# Substitutions in a minibinder against a Roadblock/LAMTOR2 protein

The target was a Roadblock/LAMTOR2 domain-containing protein from the TACK group.

Target sequence: MLSAEEVKKLDEACDKLVEHPKVRFAGVINDRGNMVAGDIKTGIKLYDTDARRKMRFNELVLEHSMRKEDDEILGSISFIASKREKVLMISIPMGEHLIIISAEPDSSVSEITGLCGKLFGL

Starting binder: SEIKKKVAEAIEKTEEAIEEVKDKLKTGNRKKVYELVVEFFYEAVELFFELKEELKKVKKGEESDLSAEEIRSIMRYYVHFLRFLIRVANRLV

The two are predicted to dock like this:
């Protein structure tokens, strides 16, 4: 479980990430798909959107968990990126947590993941 | 055989859940379908983590009535099931 001080540092890193003009969203989720930093404090009116977002977060957690089975052969996961017509989604493992980023579809994956590494100490 | 029996029953229930969701989508009962999706989703998430713990035991040499390969295959099946449920949820917008 993260301390209040750890959460504050994660919130600050997420805030700096979203300063990037191509980044739409940055948050940190735990292994149950619950957001622990980033957009937590603003989700009041988003009940329907919250439920679907949490399901997508859980799917990402499970996908990372499944793919970690190849770590002995392929090495650890640096990130998973999904480029779609309307969005670039990036998920980055950090211990038992995932950093979740959505960005403009024409964004540079290497630029965003590099920035993320600096901000989260990866 | 406790985990193997539990998994077999879960897969059967999951196959029934897929058909139930598909049938109810045709009737347009959005609230009922949404409630089923949420219920099935979190049941599948819990089973996935049980399988993950079983996989850890097998990798450490503990006995199981499922091989590591069988456990990984079932975990993969459930990731696909979660994706199906998310696609259904997206249609309810």
């Amino acid at each position: 479980m993260l301390s209040a001080e750890e959460v504050k540092k994660l919130d600050e890193a997420c805030d700096k990430l979203v300063e990037h003009p191509k980044v739409r969203f940055a948050g940190v989720i735990n292994d149950r798909g619950n957001m622990v930093a980033g957009d937590i404090k603003t989700g009041i009116k988003l009940y329907d959107t919250d439920a679907r977002r949490k399901m997508r977060f859980n799917e990402l957690v499970l996908e990372h968990s499944m793919r970690k089975e190849d770590d002995e052969i392929l090495g650890s996961i640096s990130f998973i990126a999904s480029k779609r017509e309307k969005v670039l989604m990036i998920s980055i493992p950090m211990g038992e947590h995932l950093i979740i980023i959505s960005a403009e579809p024409d964004s540079s994956v290497s630029e965003i993941t590099g920035l993320c590494g600096k901000l989260f100490g990866l | 055989s406790e985990i193997k029996k539990k998994v077999a029953e879960a897969i059967e229930k999951t196959e029934e859940a897929i058909e139930e969701v598909k049938d109810k989508l045709k009737t347009g009962n959005r609230k009922k379908v949404y409630e089923l999706v949420v219920e099935f989703f979190y049941e599948a998430v819990e089973l996935f983590f049980e399988l993950k713990e079983e996989l850890k035991k097998v990798k450490k040499g503990e006995e199981s009535d499922l091989s590591a390969e069988e456990i990984r295959s079932i975990m993969r099946y459930y990731v696909h099931f979660l994706r199906f449920l998310i696609r259904v949820a997206n249609r309810l917008v």

All structures and outcomes here were predicted computationally, and binding was never measured.

## Candidate 1: F48M and R83K

Binder F48, on helix 2, rested against target L62 and S65, while R83, on helix 3, formed salt bridges with target E59 and E63. The substitutions were predicted to diminish binding, so the starting design remained the baseline. M48 kept only L62, and K83 merely grazed E59. Lost packing and lost charge pairing probably both mattered.

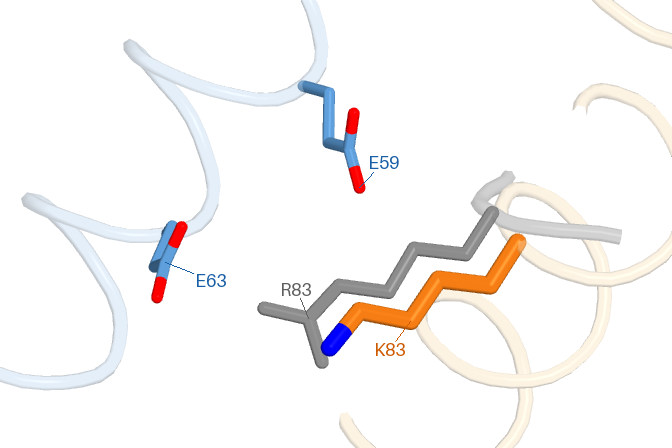
R83K near target E59 and E63, with the old side chain gray, the new one orange and target residues blue. These views use one predicted model apiece and draw its polar contacts as dashes; the text counts only contacts that most of the models share.

## Candidate 2: V38E and V79L

Binder V38, on helix 2, had no lasting target contact, and V79, on helix 3, touched target L62. This candidate was far superior by the score and became the baseline. E38 lay against target M55, L79 brushed target E59, L62, E63 and M66, and binder F48 gained M66. The longer side chains may have filled the interface better, though such modest contacts hardly explained so large a gain.

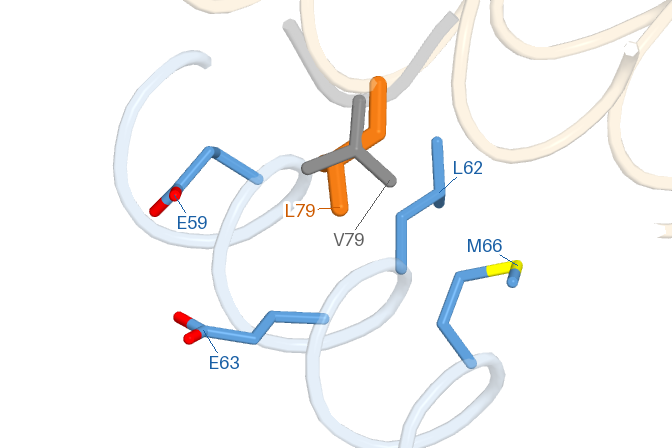
V79L among target E59, L62, E63 and M66.

## Candidate 3: Y42F and F49Y

On binder helix 2, Y42 skimmed target A51, K54, M55 and N58, and F49 leaned on target R32 and L62. The predicted effect was negative, and neither substitution was kept. F42 settled against K54 and M55, and Y49 added a hydrogen bond to the target D31 backbone. However, binder F48 lost target S65 and binder L82 lost L62, which may have outweighed that bond.

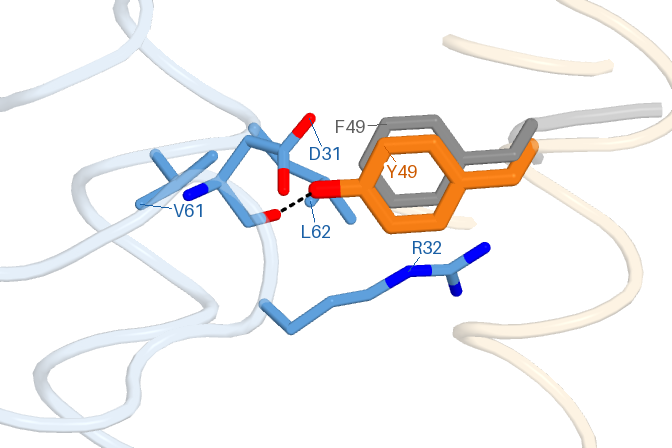
F49Y beside target D31, R32, V61 and L62.

## Candidate 4: F48L and I86V

Binder F48 covered target L62, S65 and M66, and I86, on helix 3, met target M55 and E59. The candidate was predicted to bind much more weakly and was dropped. L48 reached only L62, and V86 scarcely met its partners. Shrinking both hydrophobic side chains probably left the interface underfilled.

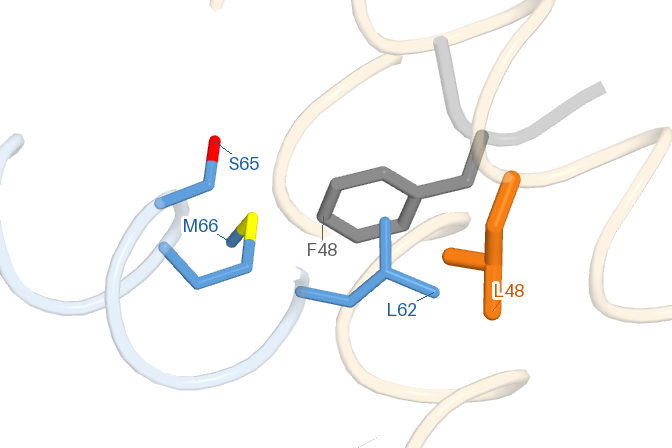
F48L against target L62, S65 and M66.

## Candidate 5: Y34F, Y42F and F49Y

Binder Y34, on helix 2, touched target A51. Y42 lightly met the same target helix, and F49 sat on target R32 and L62. The trio was inferior by the score, leaving the baseline in place. F34 added target R52 and M55, and Y49 again bonded to the target D31 backbone. Binder E38, L55 and L82 lost their packing, possibly offsetting those gains.

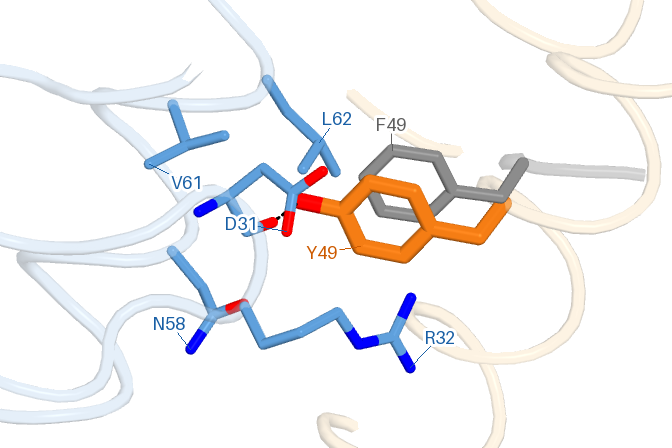
F49Y with target D31, R32, N58, V61 and L62.

## Candidate 6: I86L and V93Q

Binder I86 contacted target M55 and E59, and the terminal V93 contacted target R52. Predicted binding was essentially unchanged, and the baseline stood. Both new residues kept the same partners, suggesting some latitude at these positions.

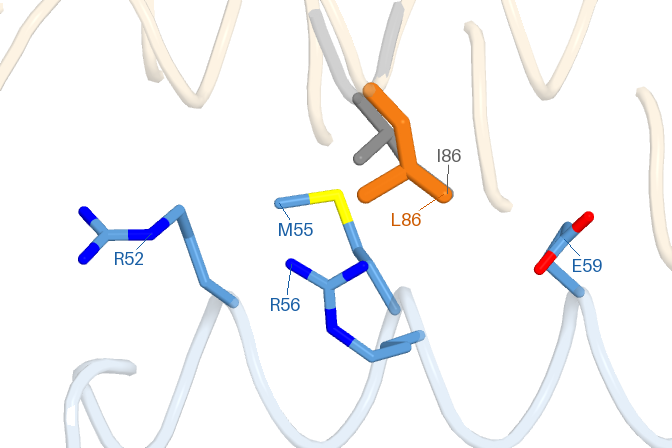
I86L near target R52, M55, R56 and E59.

## Candidate 7: Y34F and K52R

Binder Y34 touched target A51, and K52, also on helix 2, hydrogen-bonded to target S65. The candidate was about level by the score and was not adopted. F34 added target R52 and M55. The new binder arginine kept S65 and bonded to the target D31 backbone, but repulsion from nearby target R32 may have cancelled the benefit.

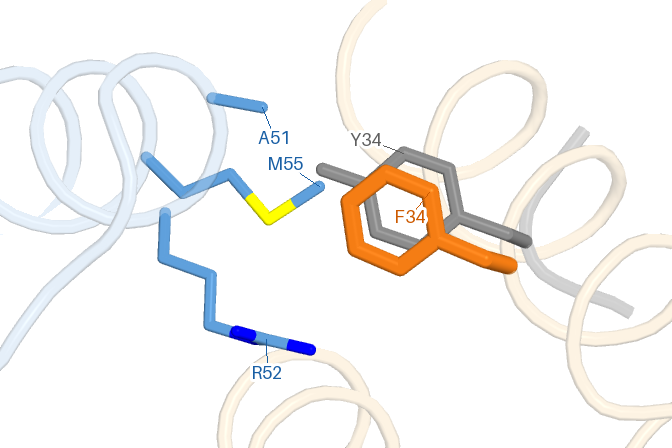
Y34F beside target A51, R52 and M55.

## Candidate 8: F41H and K59P

On binder helix 2, F41 pressed against target M55 and N58, and K59 formed a salt bridge with target E69. The predicted effect was strongly negative, so the pair was discarded. H41 kept M55 and hydrogen-bonded to N58, while P59 lost the bridge. Proline may have distorted the helix, and histidine offered less hydrophobic surface.

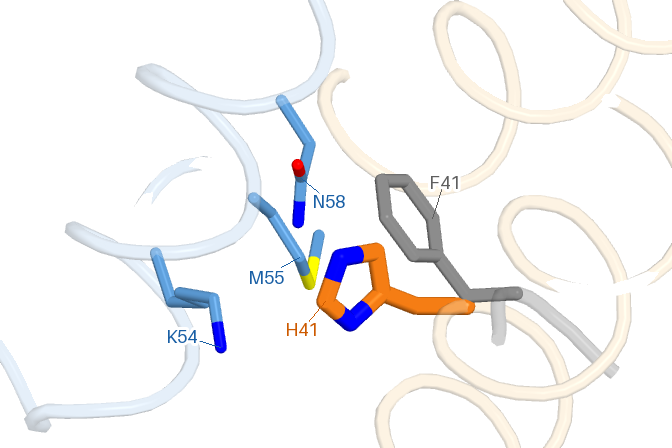
F41H with target K54, M55 and N58.

## Candidate 9: F48Y and F49I

Binder F48 and F49 shared target L62, with F48 also reaching target S65 and M66, and F49 target R32. The candidate was far inferior by the score and was set aside. The binder shifted, leaving Y48 just grazing S65 and I49 on target D31 and R32. Neither held L62, suggesting that the original rings had helped fix the binder's position.

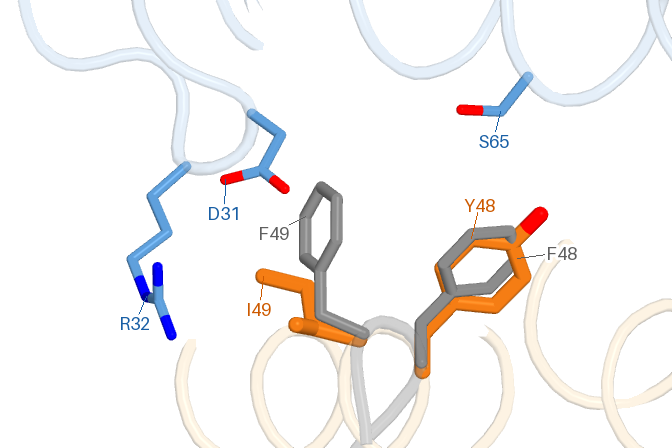
F49I and F48Y near target D31, R32 and S65, with the old binder laid onto the candidate's pose.

## Candidate 10: F41I and R76M

Binder F41 lay over target M55 and N58, and R76, on helix 3, lay along target M66. These substitutions were predicted to diminish binding sharply and were rejected. The binder could not be placed reliably, so contacts offered no explanation. Together with candidate 8, the result hinted that position 41 favored phenylalanine.

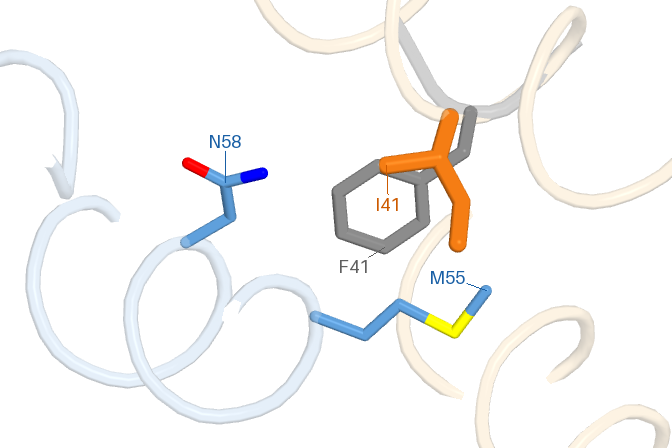
F41I near target M55 and N58.

## Candidate 11: M75V and L79D

On binder helix 3, M75 touched target M66, and L79 brushed target E59, L62, E63 and M66. Much weaker binding was predicted, and the baseline was retained. No dependable arrangement emerged. Aspartate would plausibly be repelled by the two glutamates, and valine might fall short of M66.

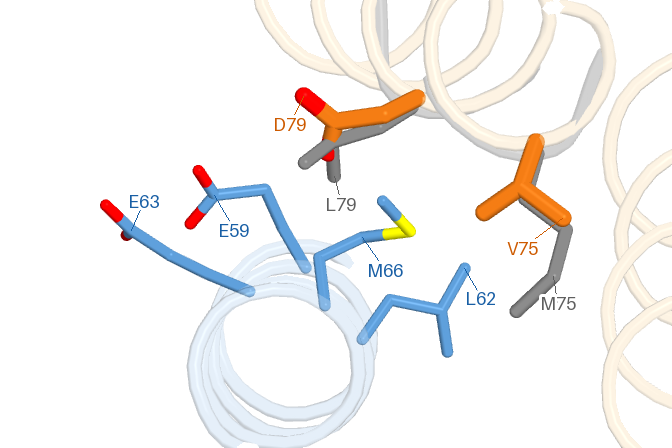
L79D and M75V laid onto the baseline pose, with target E59, L62, E63 and M66.

## Candidate 12: L55P and K59M

Binder L55 and K59, on helix 2, engaged target E69 through packing and a salt bridge, respectively. The candidate proved far inferior by the score and went no further. Its placement was uncertain, but proline probably disrupted the helix, and methionine could not supply the lost charge.

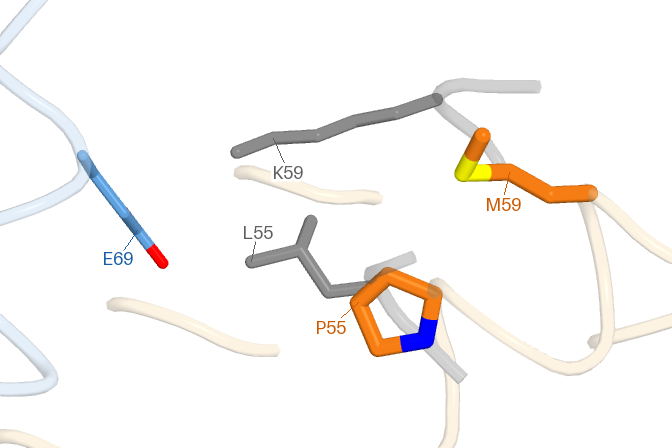
L55P and K59M beside target E69.

## Candidate 13: K52R, I86L and N90D

Binder K52 bonded to target S65, I86 met target M55 and E59, and N90, on helix 3, only grazed target R52. The trio was predicted to boost binding and became the baseline. D90 formed a salt bridge with target R52, while the other two repeated their contacts from candidates 6 and 7. Because those candidates had been neutral, the bridge was a plausible contributor, although N90D was never tested alone.

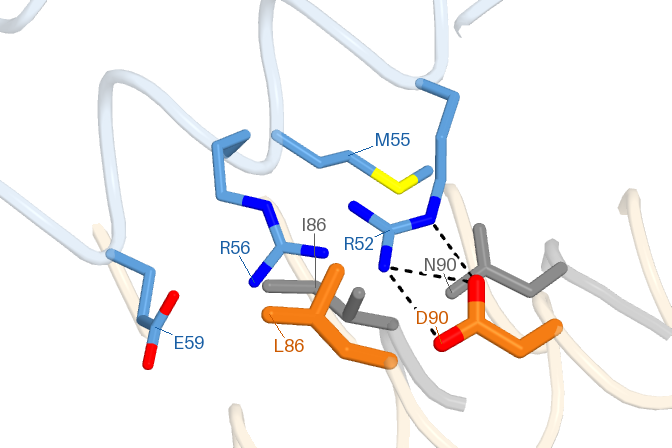
I86L and N90D with target R52, M55, R56 and E59.

## Candidate 14: E46Y and R72K

Binder E46, on helix 2, formed a salt bridge with target R32, as did R72, on helix 3, with target E69. The predicted effect was neutral, and the baseline stayed. Y46 made no consistent contact, and K72 touched E69 without bridging, so these charge pairs appeared dispensable.

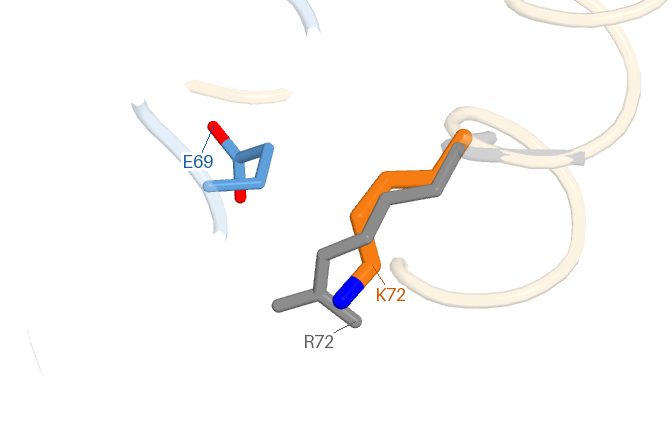
R72K beside target E69.

## Candidate 15: V45T and L82K

Binder V45, on helix 2, sat against target N58, and L82, on helix 3, against target L62. The candidate was predicted to bind far more weakly and was abandoned. It yielded no trustworthy complex, perhaps because burying a lysine beside hydrophobic L62 was costly, although the polar threonine could also have contributed.

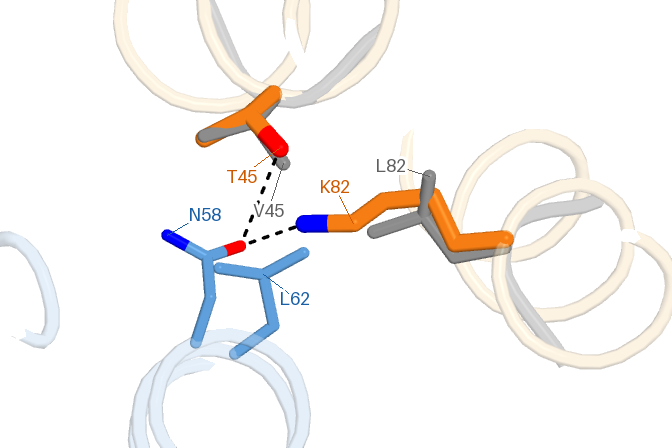
L82K and V45T near target N58 and L62.

## Candidate 16: F49E and M75Q

Binder F49 contacted target R32 and L62, and M75 contacted target M66. The predicted effect was severely negative, and neither substitution was carried forward. The binding geometry was unresolved. Polar side chains probably suited the L62 and M66 patch poorly, even with R32 available to pair with glutamate.

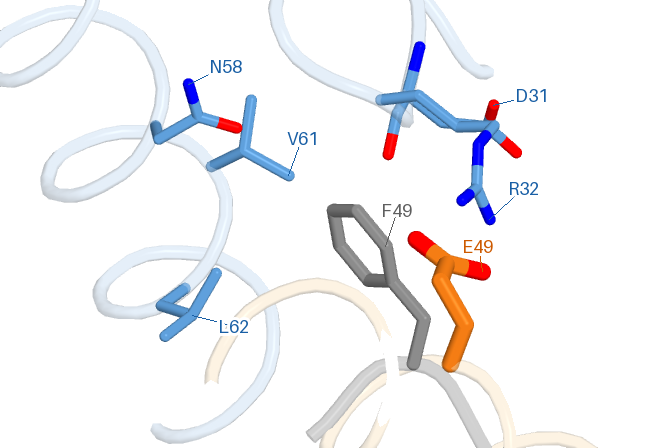
F49E laid onto the baseline pose, with target D31, R32, N58, V61 and L62.

## Candidate 17: R52Q and D90E

Binder R52 hydrogen-bonded to target S65 and the D31 backbone, while binder D90 paired with target R52. The candidate was inferior by the score, so the baseline held. Q52 kept only S65, and E90 switched to target R56. Either the lost backbone bond or the changed partner could have been responsible.

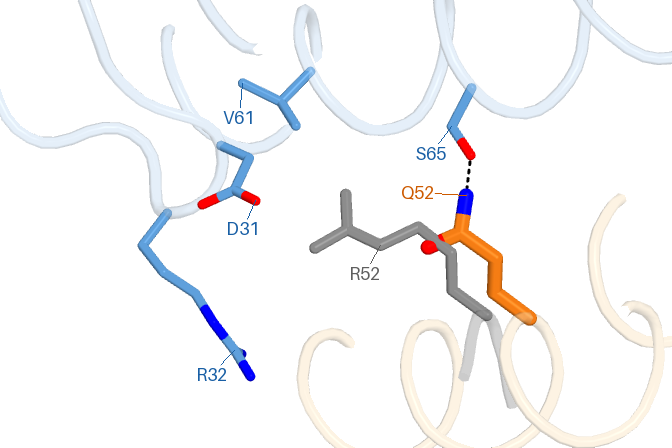
Binder R52Q near target D31, R32, V61 and S65.

## Candidate 18: F49Y and L82A

Binder F49 rested on target R32 and L62, and L82 also met L62. This candidate was predicted to bind more tightly and became the baseline. Y49 kept both partners, added target V61, and hydrogen-bonded to target N58 and the R32 backbone. A82 hardly reached L62, which binder V45 now touched. In candidates 3 and 5, Y49 had bonded to target D31 instead, so its value probably depended on its surroundings. The smaller alanine may have allowed a closer fit.

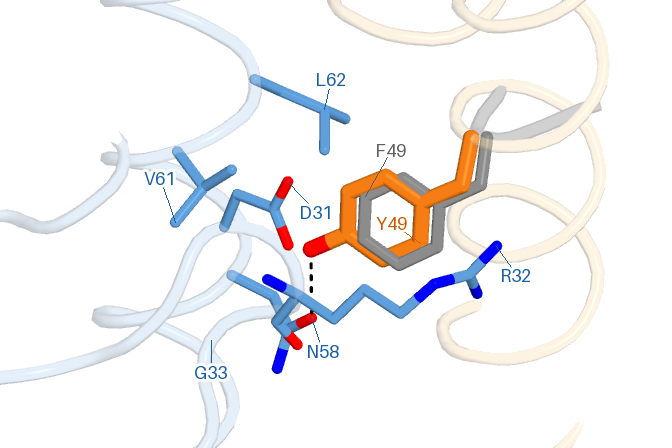
F49Y among target D31, R32, G33, N58, V61 and L62.

## The resulting design

Candidate 18 was the best overall, far superior to the start by the score, with a confidently predicted interface. It carried V38E, F49Y, K52R, V79L, L82A, I86L and N90D.

Final binder: SEIKKKVAEAIEKTEEAIEEVKDKLKTGNRKKVYELVEEFFYEAVELFYELREELKKVKKGEESDLSAEEIRSIMRYYLHFARFLLRVADRLV

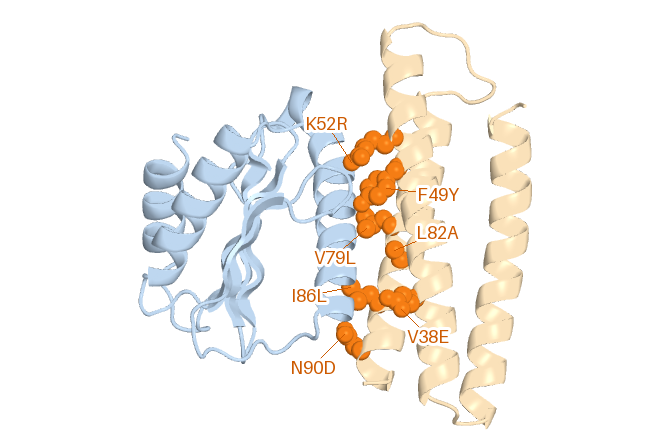
The final complex, with the target pale blue, the binder pale orange and substituted side chains as orange spheres.

## What the predictions favored

The predictions favored hydrophobic cover along the target helix bearing M55, L62 and M66. Binder F41 and L86 covered M55, V45, F48 and Y49 surrounded L62, and M75 and L79 met M66. Aromatic rings suited positions 41, 48 and 49, leucine suited 79, and leucine or isoleucine suited 86, whereas 82 could be small. Because substitutions always came in groups, these preferences remained inferences.

Around that core, the favored binder had complementary polar groups: R83 for target E59 and E63, D90 for target R52 and R56, and hydrogen-bond donors at 49 and 52 for the backbone of target D31 and R32. Salt bridges from binder positions 46 and 72 seemed optional. The predictions argued against prolines in helix 2, replacing F41 or F48, and placing charges at binder positions 49, 79 or 82, beside target L62.